Mutational analysis of a minibinder against an ArsR family regulator

The target was a DNA-binding transcriptional ArsR family regulator from Actinomycetes.

Target sequence: MLDILHALADPTRMTIVRTLRADLARACGTFPVDVAPSTLTHHFRVLREAGVIHQREDGNRRWTTLRVEDLDARFPSLLDAIINAYDHQITPATASTERAEIA

Starting binder sequence: NPNPPSEETLRYIVRSLRRRGRYVRLRLERDKKGEPRIVIRLEDGRKLYIQLGVPRKEAIRAYEIVRRLLREEEAAAEAAAQ

A model of the two together, with the target as the first chain:
């Protein structure tokens, strides 16, 4: 469990995981992150070694998916709870608060 | 030049759908940047995507493979329920 919490304790890694929540799979290099390629490789390694993602090579591409079934079997609802809490912090409530203050 | 995803890769991707929910609709569309993507609509109204990263011809082929794989999953599920 602590390995998963550590792997998710980074905004870039949370962006990768949140992307994979909506996208069933993504090829490497297509994630909406602004980091150097070597830094991105490190983030994928951390997520992969924690069992959060799985990667499959296919020619010159590497496809990334969430290990949702394995994570839910070991830690029911944990990944969803973390992602939902993170989404709540950065999504419509925050946007509504900003608009209300401006107006 | 990204290669199109193999059938084995598409099967791997489709298998990851099982924990996301039941699908009800499959479509091939273009995103806002004009890039082909497969859209999977879930029973609860959510949409899941496969960003293909390949030209339209290869995207159509990938879509046909995904459609076949999802139909195989449905047939297997119906057989198990009997």
């Amino acid at each position: 469990m602590l390995d998963i919490l550590h792997a998710l304790a980074d905004p870039t890694r949370m962006t990768i995981v949140r992307t994979l929540r909506a996208d069933l799979a993504r090829a490497c290099g297509t994630f909406p992150v602004d980091v150097a390629p070597s830094t991105l490789t490190h983030h994928f390694r951390v997520l992969r070694e924690a069992g959060v993602i799985h990667q499959r090579e296919d020619g010159n591409r590497r496809w990334t998916t969430l290990r949702v079934e394995d994570l839910d079997a070991r830690f029911p609802s944990l990944l969803d709870a973390i992602i939902n809490a993170y989404d709540h912090q950065i999504t419509p409530a925050t946007a509504s608060t900003e608009r209300a203050e401006i107006a | 030049n990204p290669n199109p995803p193999s059938e084995e890769t598409l099967r791997y991707i489709v298998r990851s759908l099982r924990r996301r929910g039941r699908y009800v609709r499959l479509r091939l569309e273009r995103d806002k940047k004009g890039e082909p993507r497969i859209v999977i609509r879930l029973e609860d109204g959510r949409k899941l995507y496969i960003q293909l990263g390949v030209p339209r011809k290869e995207a159509i082929r990938a879509y046909e493979i995904v459609r076949r794989l999802l139909r195989e999953e449905e047939a297997a599920a119906e057989a198990a329920a009997q």

All structures and binding outcomes described here were computed, and none was measured.

Step 1. For Ile13 to Tyr with Leu48 to Met in the starting binder, the predicted outcome was a large gain of affinity. Ile13, in helix 1, had rested against target Leu24, Ala25 and Trp63. Tyrosine kept these contacts, reached target Arg56 and Thr65, and hydrogen-bonded to the Trp63 backbone, as suits a broad ring with a polar tip. In strand 3, residue 48 moved from target Ala22 to Leu24, while binder Tyr49 and Gln51 gained main-chain hydrogen bonds with target Ala25. Binder Arg20 gained a salt bridge to target Glu69, although binder Tyr12 lost its links to target Thr65 and the His54 backbone. The mutations could not be credited separately, and both were carried forward as the new parent.

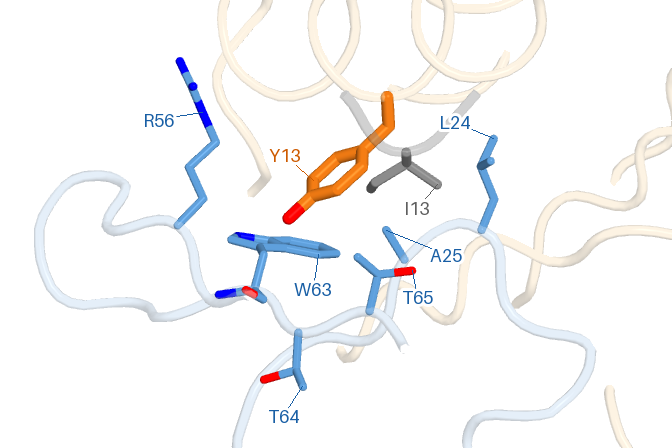
Ile13 to Tyr, with the old side chain in gray, the new one in orange, and target Leu24, Ala25, Arg56, Trp63, Thr64 and Thr65 in blue. Only one of the repeated predictions is pictured each time, with dashes for its possible hydrogen bonds; only those that persist from model to model count as bonds in the text.

Step 2. Predicted affinity with Pro4 to Ala and Val54 to Phe declined from that of the parent. These loop residues had only grazed target Asp58 and Arg61, respectively. Alanine remained marginal, and phenylalanine found no stable partner. Binder Pro2 and Asn3 came away from target Arg61, and Asn3 lost its hydrogen bond to target Asn60, suggesting an indirect effect on the binder's N-terminal loop.

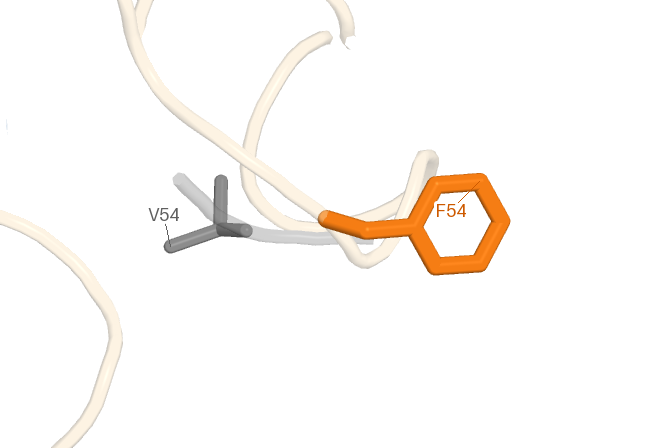
Val54 to Phe, with the parent laid onto the new pose and no target residue near enough to be drawn.

Step 3. Introducing Pro5 to Met and Arg20 to Asn gave a decline in predicted binding. Methionine lay against target Trp63, as the loop proline had. In helix 1, the short, neutral Asn20 gave up the salt bridge to target Glu69. Binder Arg19 took over that partner but apparently did not compensate, and binder Pro2 and Asn3 no longer rested on target Arg61.

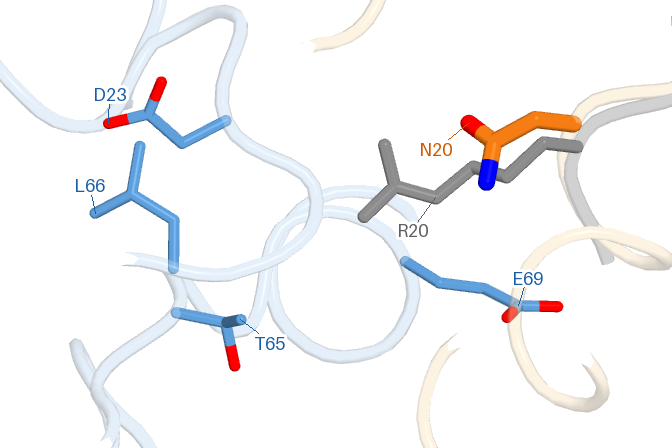
Arg20 to Asn, shown with target Asp23, Thr65, Leu66 and Glu69.

Step 4. A variant with Glu8 to Gln and Arg19 to His was built from the parent, and was predicted to be much the weaker binder. Neutral Gln8 lost the salt bridge to target Arg56, and residue 19 left target Glu69 for Leu2 as the binder adopted a different pose. One or both of these helix 1 charges may have helped to orient the binder.

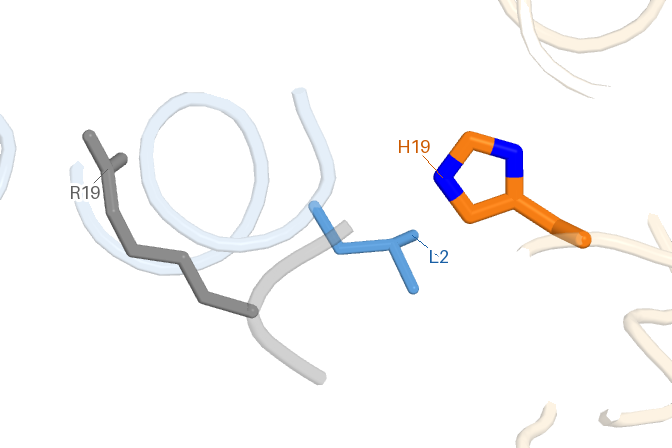
Arg19 to His beside target Leu2, with the parent laid onto the new pose.

Step 5. For Arg20 to Glu with Val54 to Thr, the predicted outcome was a large loss of affinity. Threonine, like valine, only brushed target Arg61 from its loop. Glu20 lost the packing and salt bridge with target Glu69. The charge reversal was the likelier cause, because it placed an acidic side chain near an acidic part of the target.

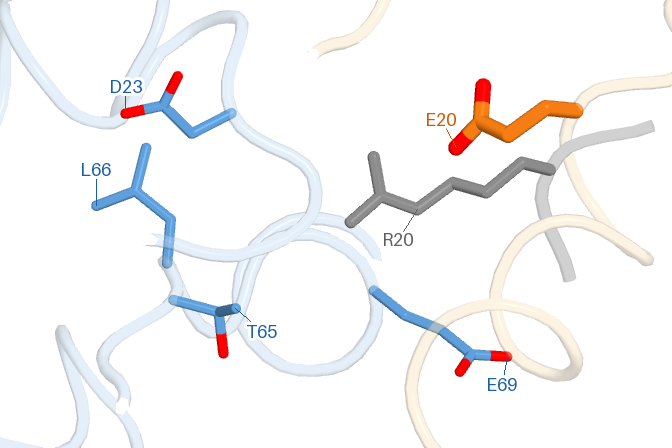
Arg20 to Glu, shown with target Asp23, Thr65, Leu66 and Glu69.

Step 6. Computed affinity with Ser6 to Met and Leu52 to Ser fell far below that of the parent. Ser6, just before helix 1, had hydrogen-bonded to target Asp58 through both its hydroxyl and its backbone, whereas methionine made only glancing contacts. Loop residue 52 exchanged a backbone hydrogen bond to target Arg61 for contact with target Trp63. Binder Pro5 gained contact with target Asp58, but binder Pro2 and Asn3 lost interactions with the target's Asn60 and Arg61. Disruption of this polar network probably contributed.

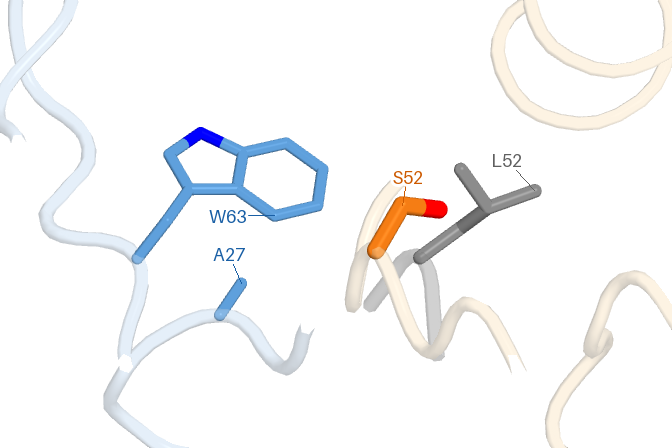
Leu52 to Ser, shown with target Ala27 and Trp63.

Step 7. Introducing Tyr13 to Ala and Leu26 to Ile gave a steep decline in modelled binding. Residue 26, in strand 1, had no lasting target contact in either form. Ala13 reached only target Leu24, the pose shifted, and binder Thr9 lost its hold on target Arg56. New contacts from binder Glu8, Tyr12 and Arg20 apparently could not replace the surface that the ring had covered.

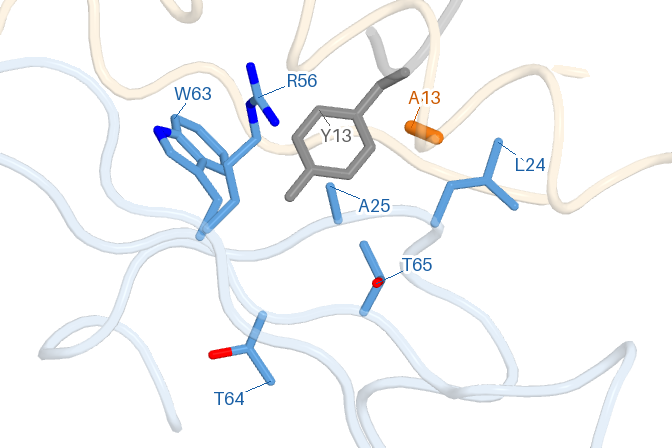
Tyr13 to Ala, shown with target Leu24, Ala25, Arg56, Trp63 and Thr65.

Step 8. A variant with Tyr12 to Leu and Tyr49 to Leu was built from the parent; it was expected to bind far more weakly. Tyr12, in helix 1, had lain against target His54 and Arg56. Tyr49, in strand 3, had touched target Ala22 and paired with the backbone of Ala22, Leu24 and Ala25. The variant could not be placed reliably. Leucine can make the same main-chain bonds, so the loss of one or both rings was the more plausible cause.

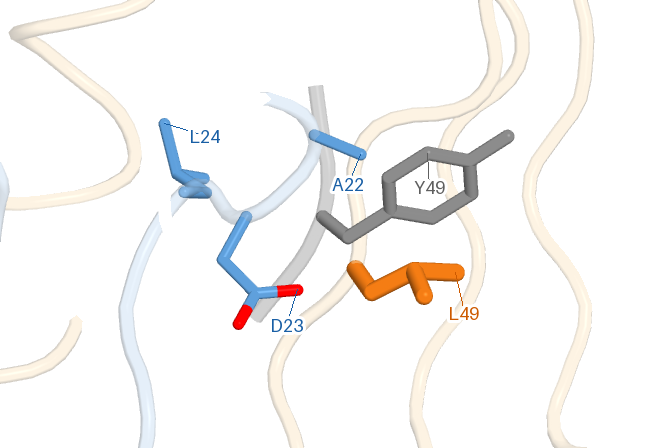
Tyr49 to Leu, shown with target Ala22, Asp23 and Leu24.

Step 9. For Pro4 to Lys with Lys33 to Tyr, both in loops, the predicted outcome was essentially unchanged affinity. Lys4 stayed peripheral, skimming target Asp58 and Arg61, while Tyr33 made a new contact with target Pro32. Packing was lost from binder Pro2 and Asn3 to target Arg61, and from binder Tyr12 to target His54. These changes were presumably minor or offsetting, and the parent was retained.

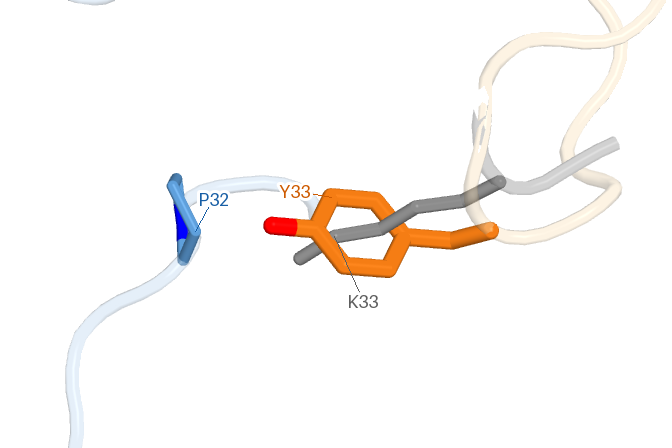
Lys33 to Tyr, shown with target Pro32.

Step 10. Predicted affinity with Thr9 to Asp and Tyr13 to Ala dropped sharply from that of the parent. Thr9, in helix 1, had hydrogen-bonded to target Arg56 and Asp58 and nestled against target Trp63. No dependable pose emerged. Aspartate may have been repelled by target Asp58, but alanine at position 13 had already accompanied a large loss, so the contribution of Asp9 remained uncertain.

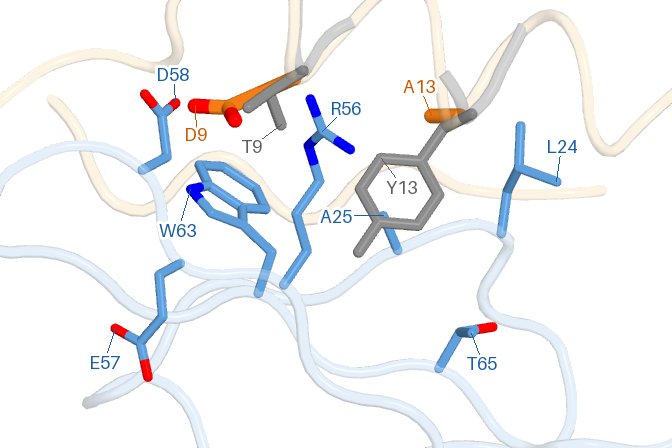
Tyr13 to Ala and Thr9 to Asp, laid onto the parent's pose, with target Leu24, Ala25, Arg56, Asp58, Trp63 and Thr65.

Step 11. Introducing Pro4 to Asn and Tyr13 to Leu gave a large decline in predicted binding, and the binder's placement became uncertain. Pro4 had made little contact, and the variant with lysine there had matched the parent, which pointed to position 13. Leucine, although hydrophobic, lacks the reach of tyrosine and a hydroxyl to offer the backbone of target Trp63.

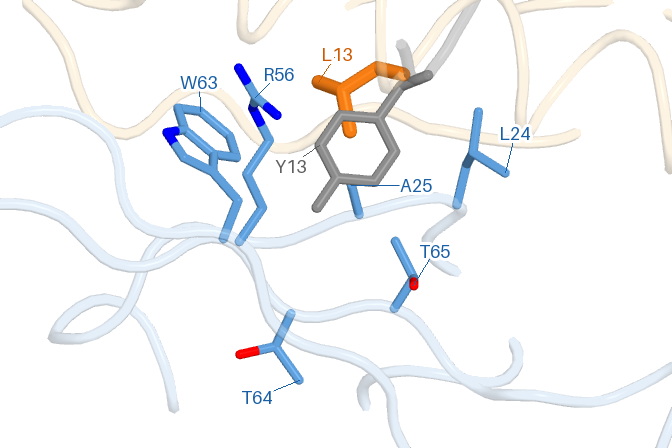
Tyr13 to Leu, shown with target Leu24, Ala25, Arg56, Trp63 and Thr65.

Step 12. A variant with Tyr13 to Asn and Leu52 to Arg was built from the parent, and was modelled as by far the weaker binder. Its contacts could not be assigned with confidence. Asparagine was probably too small and polar to span target Leu24 and Trp63 as tyrosine had. Arg52 also added positive charge where the binder's backbone had bonded to target Arg61.

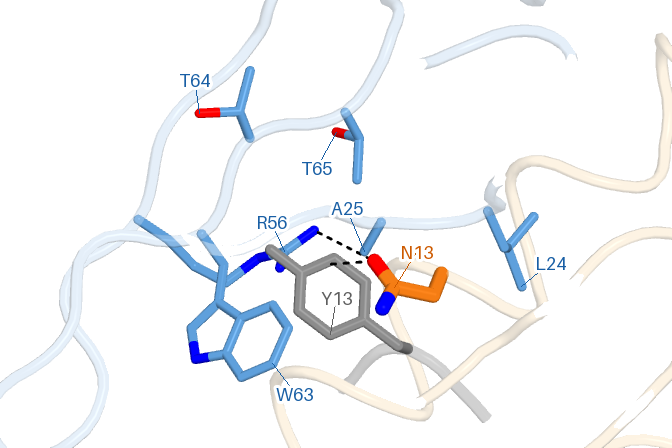
Tyr13 to Asn, shown with target Leu24, Ala25, Arg56, Trp63 and Thr65.

Step 13. For Thr9 to Gly with Val54 to Glu, the predicted outcome was a large loss of affinity, with no well-defined complex. Glycine removed the side chain that had fitted among target Arg56, Asp58 and Trp63, and it tends to destabilize helices. Val54 had scarcely met target Arg61, so position 9 seemed the likelier cause, although it was not isolated.

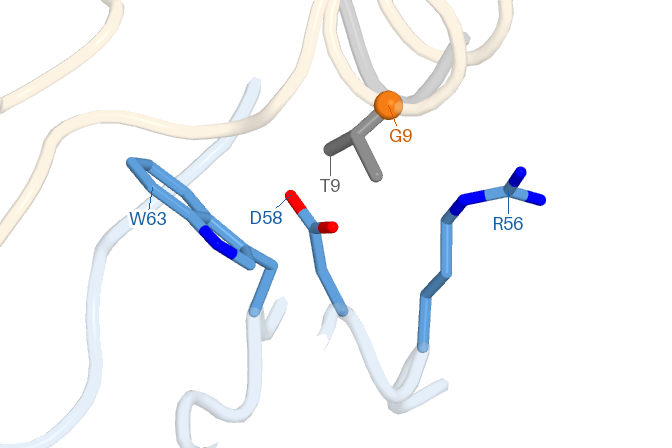
Thr9 to Gly, laid onto the parent's pose, with target Arg56, Asp58 and Trp63.

Step 14. Expected affinity with Ser6 to Lys and Leu52 to Arg was far below that of the parent, and no trustworthy pose was obtained. Although lysine complements target Asp58 in charge, its long chain may not have reproduced the close hydrogen bonding of serine. Arginine at position 52 could again have been repelled by target Arg61, the partner of the Leu52 backbone.

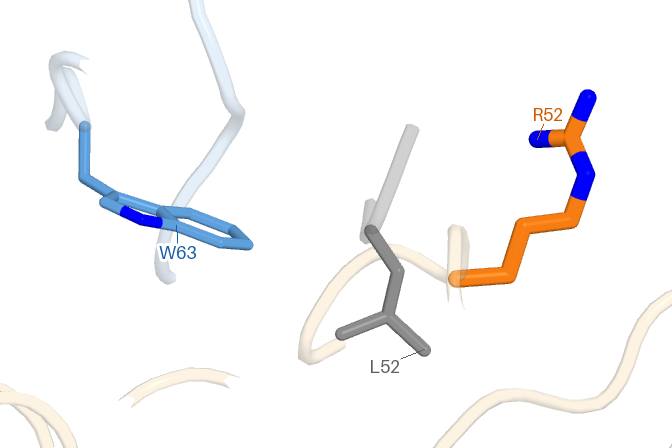
Leu52 to Arg, shown with target Trp63.

Step 15. Introducing Arg20 to Ala and Ile50 to Lys gave a severe decline in computed binding and left the pose unresolved. Alanine could not supply the salt bridge to target Glu69. In strand 3, lysine put a charge where isoleucine had covered the hydrophobic target Leu24. Either mutation could have accounted for the result.

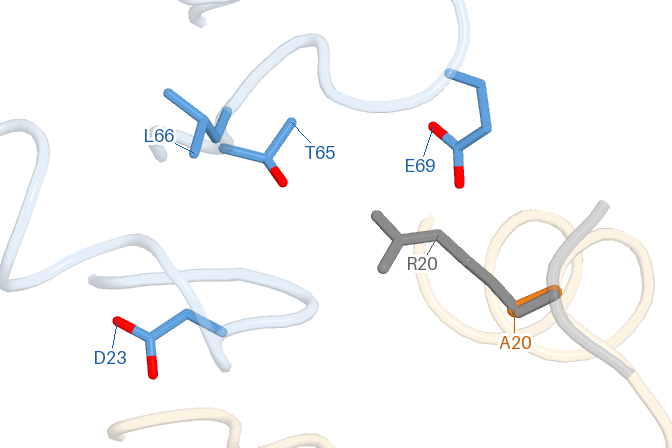
Arg20 to Ala, laid onto the parent's pose, with target Asp23, Thr65, Leu66 and Glu69.

Step 16. A variant with Ser16 to Leu and Ala76 to Glu was built from the parent, and was predicted to be the stronger binder. Ser16, in helix 1, had hardly reached target Leu24, whereas leucine settled against both Leu24 and Thr65. Binder Arg20 gained contact with target Val68 and a hydrogen bond to the backbone of target Leu66. Residue 76, in helix 2, made no persistent target contact before or after, so fuller nonpolar packing at position 16 was the probable explanation, though it was not tested alone. Both mutations passed into the new parent.

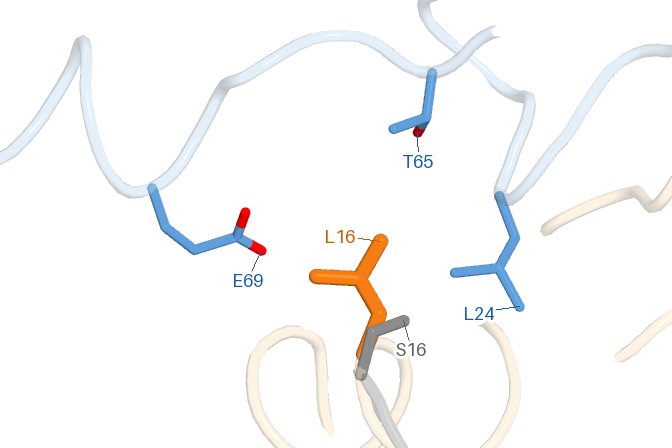
Ser16 to Leu, shown with target Leu24, Thr65 and Glu69.

Step 17. Predicted affinity with Pro2 to Glu and Thr9 to Trp declined greatly from that of the parent. Pro2, in the N-terminal loop, had leaned on target Arg61, and Thr9 had sat among target Arg56, Asp58 and Trp63. The variant could not be positioned with confidence. Tryptophan was plausibly too bulky for that site and lacked the threonine hydroxyl, but an effect of Glu2 was not excluded.

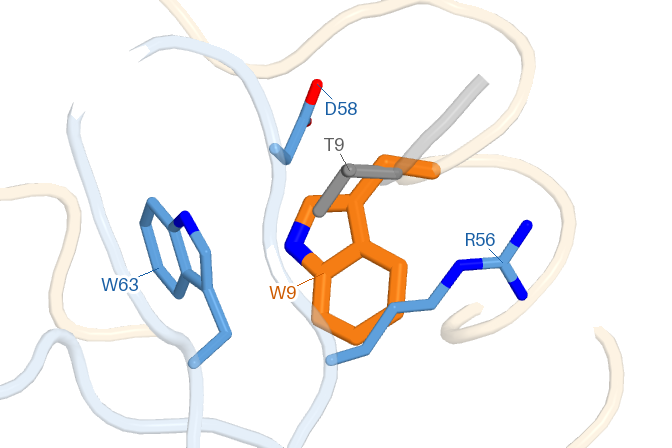
Thr9 to Trp, shown with target Arg56, Asp58 and Trp63.

The best design overall came from step 16 and carried Ile13 to Tyr, Ser16 to Leu, Leu48 to Met and Ala76 to Glu. It was predicted to bind far better than the starting design, with a confidently modelled interface.

Final binder sequence: NPNPPSEETLRYYVRLLRRRGRYVRLRLERDKKGEPRIVIRLEDGRKMYIQLGVPRKEAIRAYEIVRRLLREEEAEAEAAAQ

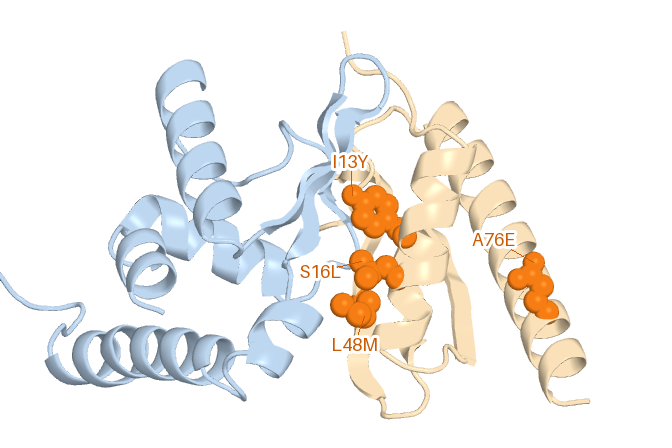
The whole final complex, with the target in pale blue, the binder in pale orange and the side chains that differ from the start as orange spheres.

Because mutations were made in pairs, the preferences of single positions remained inferences. In helix 1, the predictions favored tyrosine at position 13, spanning target Leu24, Ala25, Trp63 and Thr65, and the retention of aromatic Tyr12 against target His54 and Arg56. They favored a nonpolar cover for target Leu24, supplied by binder Leu16, Leu17, Met48 and Ile50. Alongside it, binder Tyr49 and Gln51 paired with the target's main chain between Ala22 and Ala27, and the backbone of binder Leu52 and Gly53 bonded to target Arg61.

Around this core, the predictions favored small hydroxyl side chains, Ser6 and Thr9, facing target Asp58, with Thr9 also engaging target Arg56. They likewise favored long, positively charged side chains, Arg19 and Arg20, facing target Glu69 and Asp70. They argued against shrinking Tyr13, replacing Ser6, Thr9 or Leu52, removing or reversing the charge of Arg20, placing a charge at position 50, neutralizing Glu8 together with Arg19, and removing the rings of Tyr12 and Tyr49 together.